The target is a leucine-rich repeat domain-containing protein from Hafnia paralvei: MLLHQRTSSSSSQSNTRFLNLDNQQLECLDGIELNASLMGLSIYNNQLSSYPEQIGMLSELQVLNISCNQMTKIPDSIGQLRALEMLDLGHNRLSELPDTMGKLTQLIYLYLSNNSLTDIPATFSALRNLRYLNITDNHLTAIPEAVFAMSALEELRLYTTKYPFLQKKLAN

The starting design is a 73-residue minibinder: MKYRELKVLVKELRLGEVFRVRKGGKWFRVKKIDLKNPLIVEIAAEDVDNPGHIEHFHKMPNSEVTIRIPIEE

A model of the two together, with the target as the first chain:
């Protein structure tokens, strides 16, 4: 077998529409310039204990990853990100989500896994474009009612460590 | 089997490569990758420790993951 040489890539390469701040040990975004025209932002695997309010002005943002941080709440201002198509809040310490996330009607992919959620807001019934929802490893005991309105949903991951539940892919 | 590990961008993943999203996480073998959306790379991948279990990933193209590559002995 002829082995193909594979080399490491740098993730620090700048794209004026995409910003990757992964694995920077950040506790906040103070001193970091956020271009208002950003379409993608990742702050994956940092040490944020609070949602950085600077994100709220990124009205063109379509992809946001803040997974693997230490956040305990998400403020109402997340609802300002009306262009979002993908949101990853997984692996945080969230026990609830704001009703204003129901305003994010462009969402296609939503990751909420590995938090402490017991339910999701009823306003999520407005997320009619959602194709993928992952809320595994939370404290859910039943399928949240809003899920039944998600007519575009193709994959639903609901498994919890306390109660078995059906994982199902909503095939069209 | 010995492996070397490399950090690569999600958009650079290739069919059959084995990757993990985070340190200490599970390893997944790429079964399908769709790069048509410029904002989101869609990946279907098999848990290498649980054959038949496919997970779906939706990540920013310049997100970083770790791949492992066998080293010939």
């Amino acid at each position: 077998m002829l082995l193909h040489q594979r080399t490491s890539s740098s993730s620090s390469q700048s794209n004026t529409r995409f910003l990757n701040l992964d694995n920077q040990q950040l506790e906040c975004l103070d001193g970091i310039e956020l271009n208002a025209s950003l379409m993608g932002l990742s702050i994956y695997n940092n040490q944020l204990s609070s949602y950085p309010e600077q994100i709220g002005m990124l009205s063109e943002l379509q992809v946001l990853n803040i997974s693997c941080n230490q956040m305990t709440k998400i403020p109402d201002s997340i609802g300002q990100l009306r262009a979002l198509e993908m949101l990853d809040l997984g692996h945080n310490r969230l026990s609830e989500l704001p009703d204003t996330m129901g305003k994010l009607t462009q969402l296609i992919y939503l990751y909420l896994s590995n938090n402490s959620l017991t339910d999701i807001p009823a306003t999520f019934s407005a997320l009619r474009n959602l194709r993928y929802l992952n809320i595994t490893d939370n404290h859910l005991t039943a399928i949240p009612e809003a899920v039944f309105a998600m007519s575009a949903l193709e994959e639903l991951r609901l498994y919890t460590t306390k109660y078995p539940f059906l994982q199902k892919k909503l095939a069209n | 089997m010995k492996y070397r590990e490399l950090k690569v961008l999600v958009k650079e993943l290739r069919l059959g490569e084995v990757f993990r999203v985070r340190k200490g996480g599970k390893w997944f073998r790429v079964k399908k990758i769709d790069l048509k959306n410029p904002l989101i790379v869609e990946i279907a991948a098999e848990d290498v420790d649980n054959p038949g279990h496919i997970e779906h990933f939706h990540k920013m193209p310049n997100s970083e993951v770790t791949i492992r590559i066998p080293i010939e002995e």

The site has two parts. One is a serine-rich loop near the target's N terminus, including R6 and S9. The other is a sheet of repeat strands, where the target's F18, V63, M86, Y109 and Y111 lie among polar residues such as N20, D88 and R157.

All structures and binding outcomes here are computed predictions, and none has been measured. Each design is compared with the baseline, the best design so far, initially the starting sequence. Residues belong to the binder unless assigned to the target.

## Design 1: positions 4, 12 and 39

R4H, E12R and L39Y give a predicted loss. In the baseline, R4 hydrogen-bonds to the backbone of target R6, E12 to target S9, and loop residue L39 rests on target F18, M39 and Q62. The variant cannot be placed reliably, but E12R may add unwelcome positive charge near target R6.

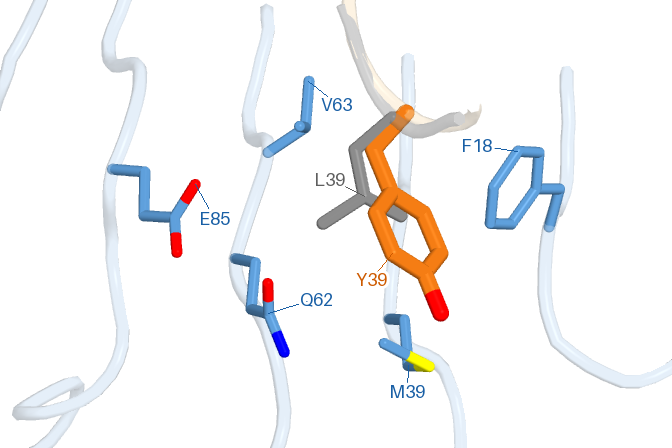
L39Y, laid onto the baseline pose near target F18, M39 and Q62, with the old side chain gray, the new one orange and target residues blue. The close-ups each come from a single predicted structure, whose polar contacts are dashed; the text counts only contacts that most of the models share.

## Design 2: positions 57, 69 and 72

F57A, I69V and E72A are predicted to be neutral. Position 57 only grazes target Y111 before and after, and position 72 makes no lasting contact. Shortening I69 in strand 6 gives up its packing on target R6, which seems dispensable here. The baseline stays.

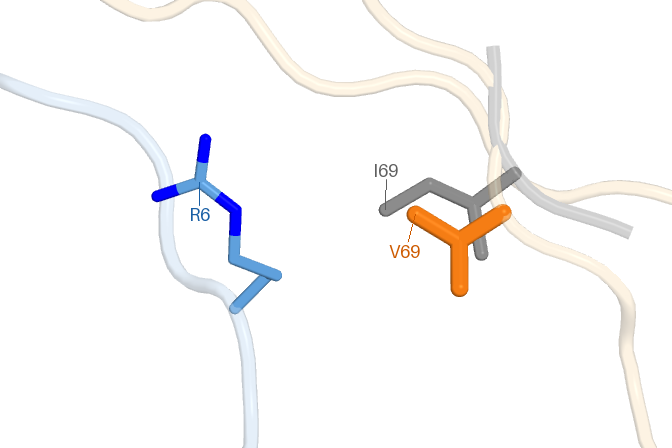
I69V beside target R6.

## Design 3: positions 7, 17 and 22

K7S, E17W and R22I are predicted to impair binding. Tryptophan cannot replace the salt bridge from E17, in strand 2, to target R6. That is a plausible cause, since K7 bonds through its backbone and R22 is peripheral, but the variant's pose is uncertain.

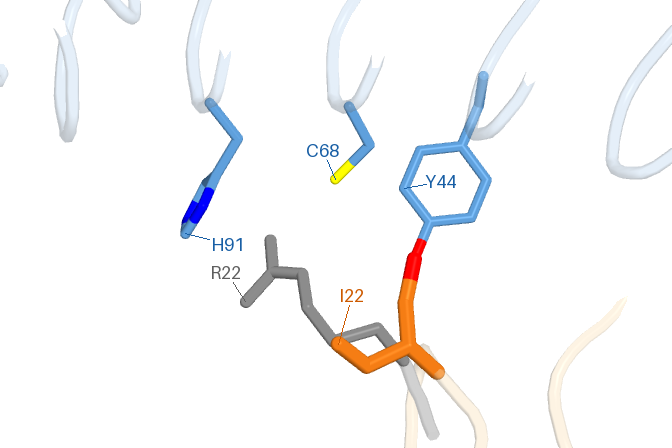
R22I near target Y44, C68 and H91.

## Design 4: positions 7, 17 and 64

K7L, E17Q and E64K bring a large predicted loss, with no dependable pose. Glutamine keeps the shape of E17 but lacks its charge, again suggesting that target R6 favors an acidic partner. K7 has changed both times, however, and E64K reverses a charge near target N20.

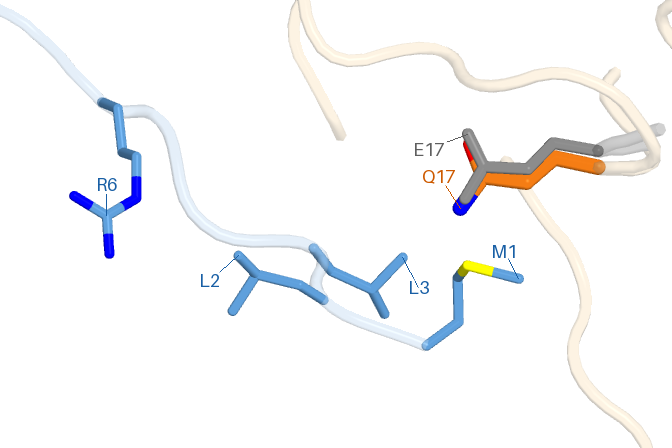
E17Q with target L3 and R6.

## Design 5: positions 9, 22 and 38

L9M, R22Y and P38F are predicted to be deleterious. The original residues only brush the target, L9 at S9, R22 at Y44 and C68, and P38 at F18. These contacts do not explain the result, and the new arrangement is unresolved.

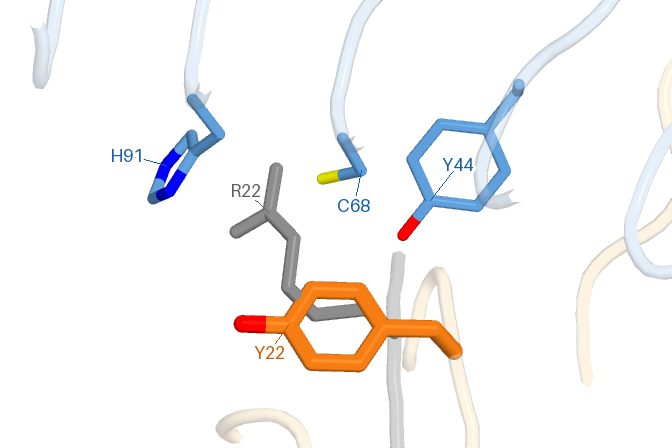
R22Y near target Y44, C68 and H91.

## Design 6: positions 6, 13 and 61

L6F, L13R and P61E are predicted to impair binding severely. Baseline L6 lies against target R6 and T7, and P61 against target F18. No reliable complex emerges. Possible causes include crowding at position 6, positive charge near target R6, and a carboxylate facing an aromatic ring.

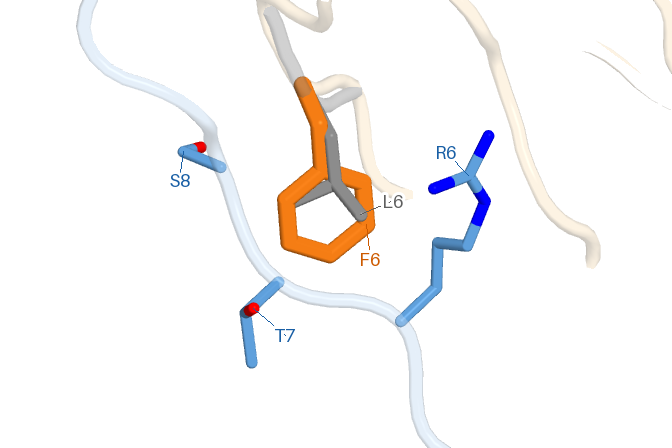
L6F, laid onto the baseline pose beside target R6, T7 and S8.

## Design 7: positions 21, 56 and 64

V21A, H56Y and E64D yield a predicted gain and become the baseline. In strand 5, H56 hydrogen-bonded to target E155, whereas Y56 lies against target R157, a common pairing of aromatic ring and arginine. A21 sits closer to target Y44, and its backbone bonds to target N23. D64 only skims target S11.

The pose also shifts: I40 and E42 leave target Y109, and K36 meets it. The benefit cannot be assigned to one mutation.

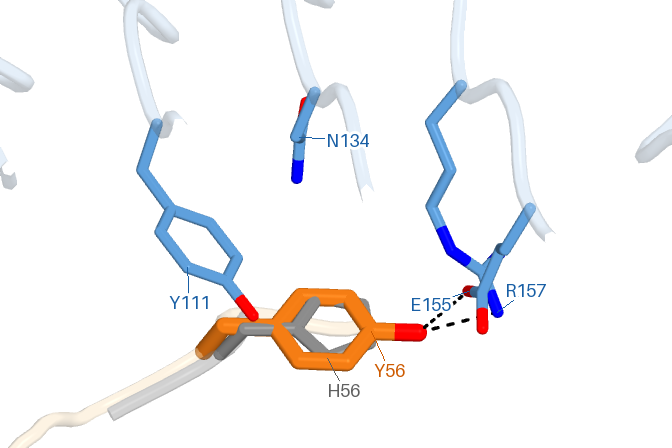
H56Y near target E155 and R157, with the old binder laid onto the new pose.

## Design 8: positions 9, 22 and 60

L9N, R22S and M60L are predicted to improve binding, and all are carried forward. N9 keeps its backbone bond to target S9 and replaces packing on target S11 with a hydrogen bond, which suits this polar loop. S22 touches target N23 instead of N45. L60 covers target F18, L19, N20, G40 and L41 as methionine did, and adds S42. Nearby, P61 settles on target F18 and S63 bonds to target N20.

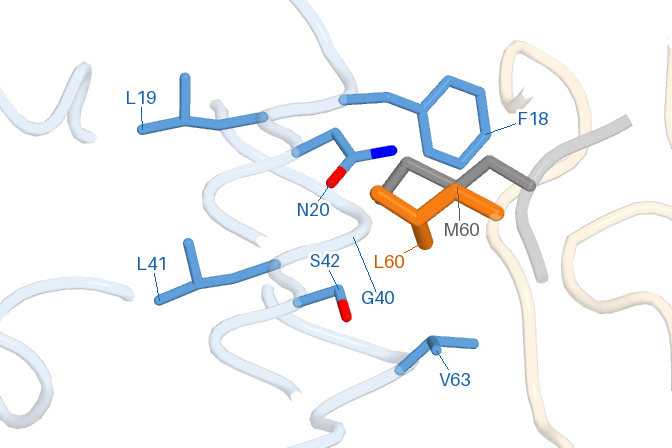
M60L against target F18, L19, N20, G40, L41 and S42.

## Design 9: positions 4, 39 and 67

R4E, L39V and I67A lead to a predicted loss. E4 contacts target L3 and H4 in place of the backbone of target R6. The shorter V39 keeps target F18 and V63 but no longer reaches target M39 or Q62, and A67 loses a marginal contact. Thinner packing may contribute.

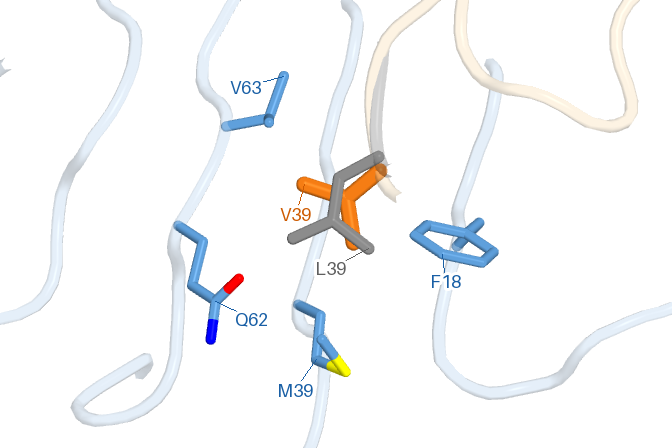
L39V among target F18, M39, Q62 and V63.

## Design 10: positions 56, 60 and 64

Y56H, L60M and D64E, all returns to starting residues, are predicted to be strongly deleterious. In the baseline, Y56 both packs against and hydrogen-bonds to target R157, L60 covers the patch around target L41, and D64 bonds to target S11. The variant's pose is unreliable. These residues seem to matter as a group, though their shares are unknown.

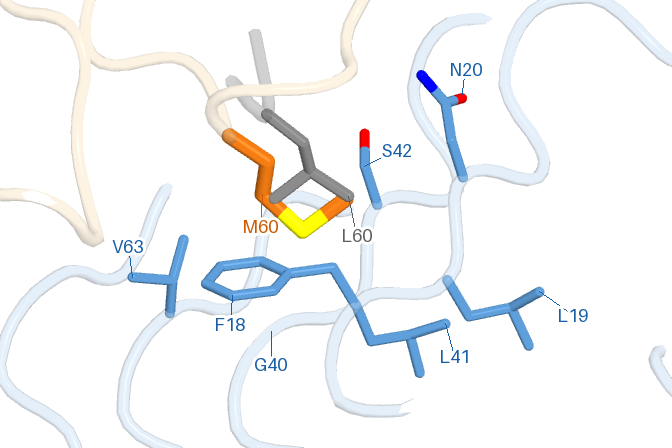
L60M near target F18, N20, L41 and S42.

## Design 11: positions 21, 59 and 69

A21E, K59R and I69F are predicted to impair binding. E21 retains alanine's contacts with target N23 and Y44, and R59 retains the salt bridge to target D22. F69 keeps target R6 but loses target L3. So small a change in contacts leaves the result largely unexplained.

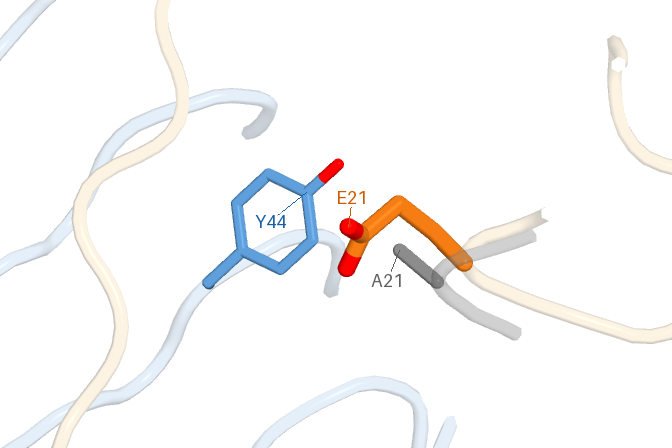
A21E beside target Y44.

## Design 12: positions 6, 58 and 60

L6M, H58N and L60Q produce a large predicted loss and no trustworthy pose. Baseline H58, in strand 5, lies against target M86 and Y111 while hydrogen-bonding to target D88. Asparagine can form hydrogen bonds but offers no ring for packing. Glutamine may also be too polar for the patch under L60, and L6M alters the side chain facing target R6 and T7.

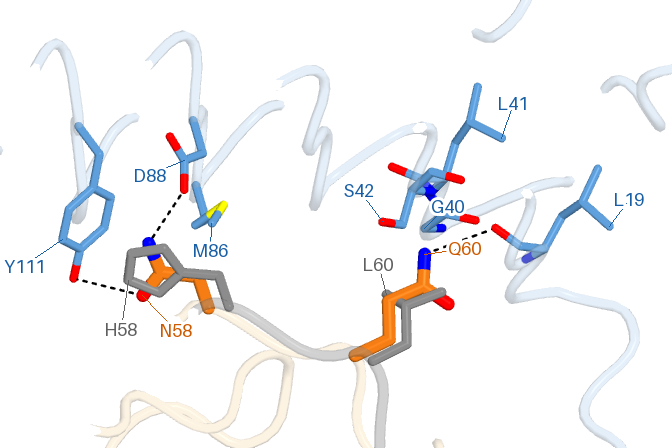
L60Q and H58N with target L41, S42, M86, D88 and Y111.

## Design 13: positions 21, 39 and 69

A21N, L39V and I69M are predicted to be deleterious. N21 loses the backbone bond to target N23 and much of its contact with target Y44, perhaps because a small residue fits better here. V39 and M69 keep their predecessors' partners, so valine need not shed contacts at position 39. Elsewhere, E55 loses its bond to target H91, while N37 and H58 gain bonds to target E85 and Y111, respectively.

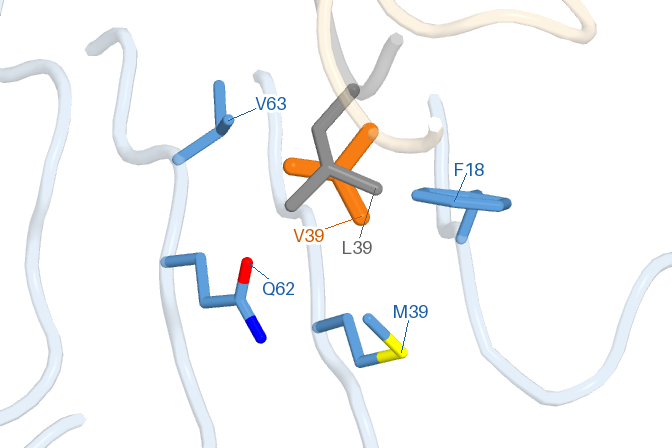
L39V near target F18, M39, Q62 and V63.

## Design 14: positions 7, 60 and 63

With K7R, L60Y and S63K, the predicted loss is large. Tyrosine may be too bulky for the space L60 fills, and lysine is a long, charged substitute for the serine that bonds to target N20. K7R could in principle keep the backbone bond to target S9, but the pose is too uncertain to tell.

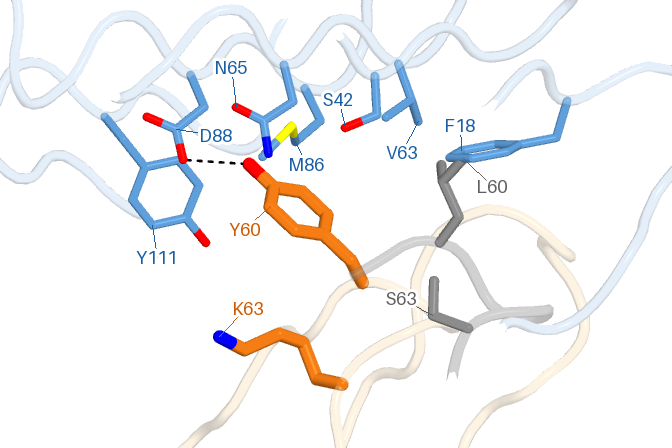
L60Y and S63K with target F18, S42, V63 and D88.

## Design 15: positions 58, 63 and 69

H58R, S63Q and I69F are predicted to impair binding greatly, leaving the complex poorly defined. Arginine could pair with target D88, yet may fit less well than a compact ring against target M86 and Y111. The bond from S63 to target N20 and the packing of I69 on target L3 and R6 are also at risk.

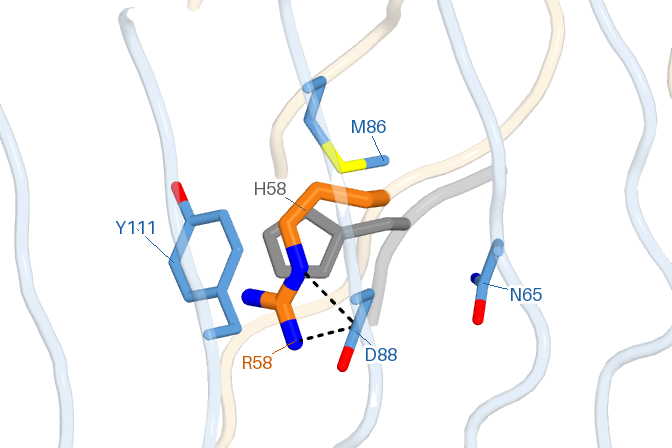
H58R among target N65, M86, D88 and Y111.

## Design 16: positions 12, 14 and 58

A large predicted loss follows E12D, R14E and H58K, and no clear pose is found. R14E removes a like charge near target R6, but any benefit is hidden. Aspartate may fall short of target S9, and lysine, like the other replacements for H58, lacks its ring.

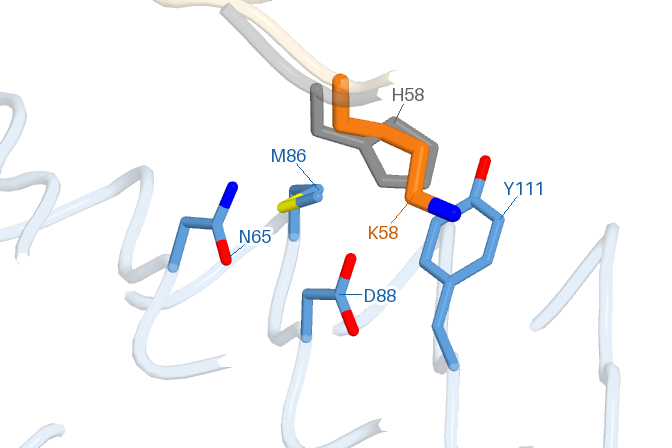
H58K among target N65, M86, D88 and Y111.

## Design 17: positions 9, 22 and 64

N9K, S22R and D64L are predicted to be highly deleterious. K9 keeps the backbone bond to target S9, but neither it nor L64 hydrogen-bonds to target S11 as N9 and D64 did. R22 only grazes target N23 and N45, while E55 and P61 lose their contacts with target H91 and F18. The serine-rich loop appears to favor short polar partners.

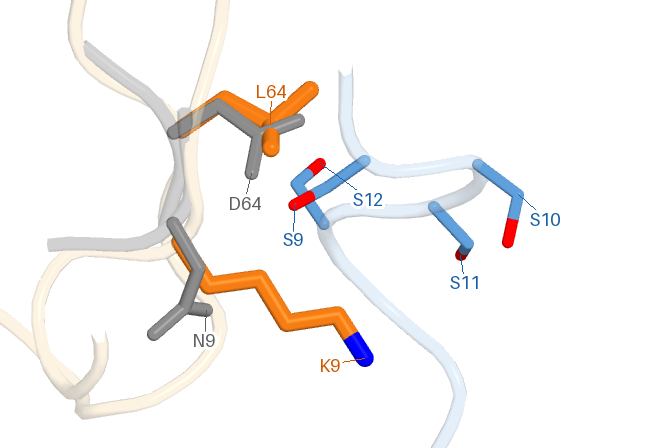
N9K and D64L along target S9, S10, S11 and S12.

## Design 18: positions 37, 39 and 40

N37S, L39M and I40F give a large predicted gain and are kept. In this loop, I40 touched only target V63, whereas F40 also reaches target M86 and Y109. M39 stays on target F18, M39 and V63 but leaves Q62. S37 gives up target Y109, which K36 now contacts. Broader hydrophobic coverage by phenylalanine is a plausible explanation, though no variant isolates it.

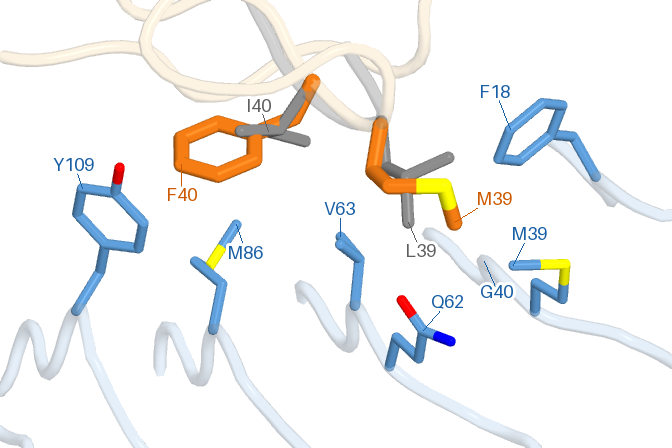
L39M and I40F against target F18, M39, V63, M86 and Y109.

## What the target favors

Design 18 is the best overall, with a confidently modelled interface and a large predicted gain over the start: MKYRELKVNVKELRLGEVFRASKGGKWFRVKKIDLKSPMFVEIAAEDVDNPGHIEYFHKLPNSDVTIRIPIEE

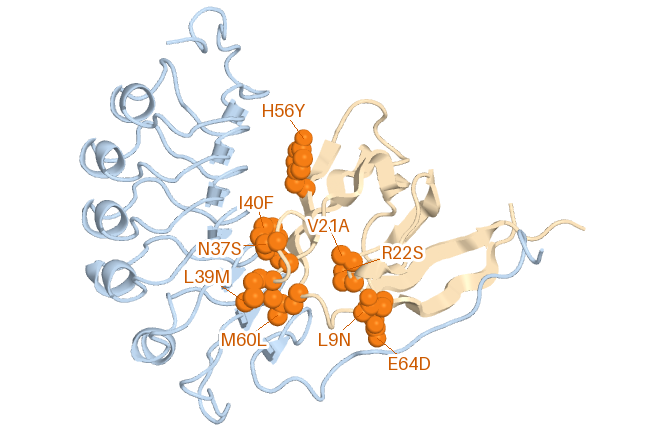
The final complex, with the target pale blue, the binder pale orange and side chains that differ from the start as orange spheres.

Because mutations came in groups, preferences at single positions remain inferences. On the repeat strands, the predictions favor hydrophobic coverage: M39 and F40 over target F18, V63, M86 and Y109, and L60 beside target L41. They favor H58, which combines ring packing with hydrogen bonding to target D88 and Y111, and Y56 against target R157. Small residues suit positions 21, 22 and 63, near target Y44, N23 and N20.

At the target's N-terminal loop, they favor acidic E17 opposite target R6, with R4, L6 and E12 alongside, and the backbone of K7 bonded to target S9. Short polar N9 and D64 suit the neighborhood of target S11.

The predictions argue against removing the charge at 17, replacing H58, putting valine or tyrosine at 39, using a polar or bulky residue at 60, and lengthening the side chains at 21 or 63.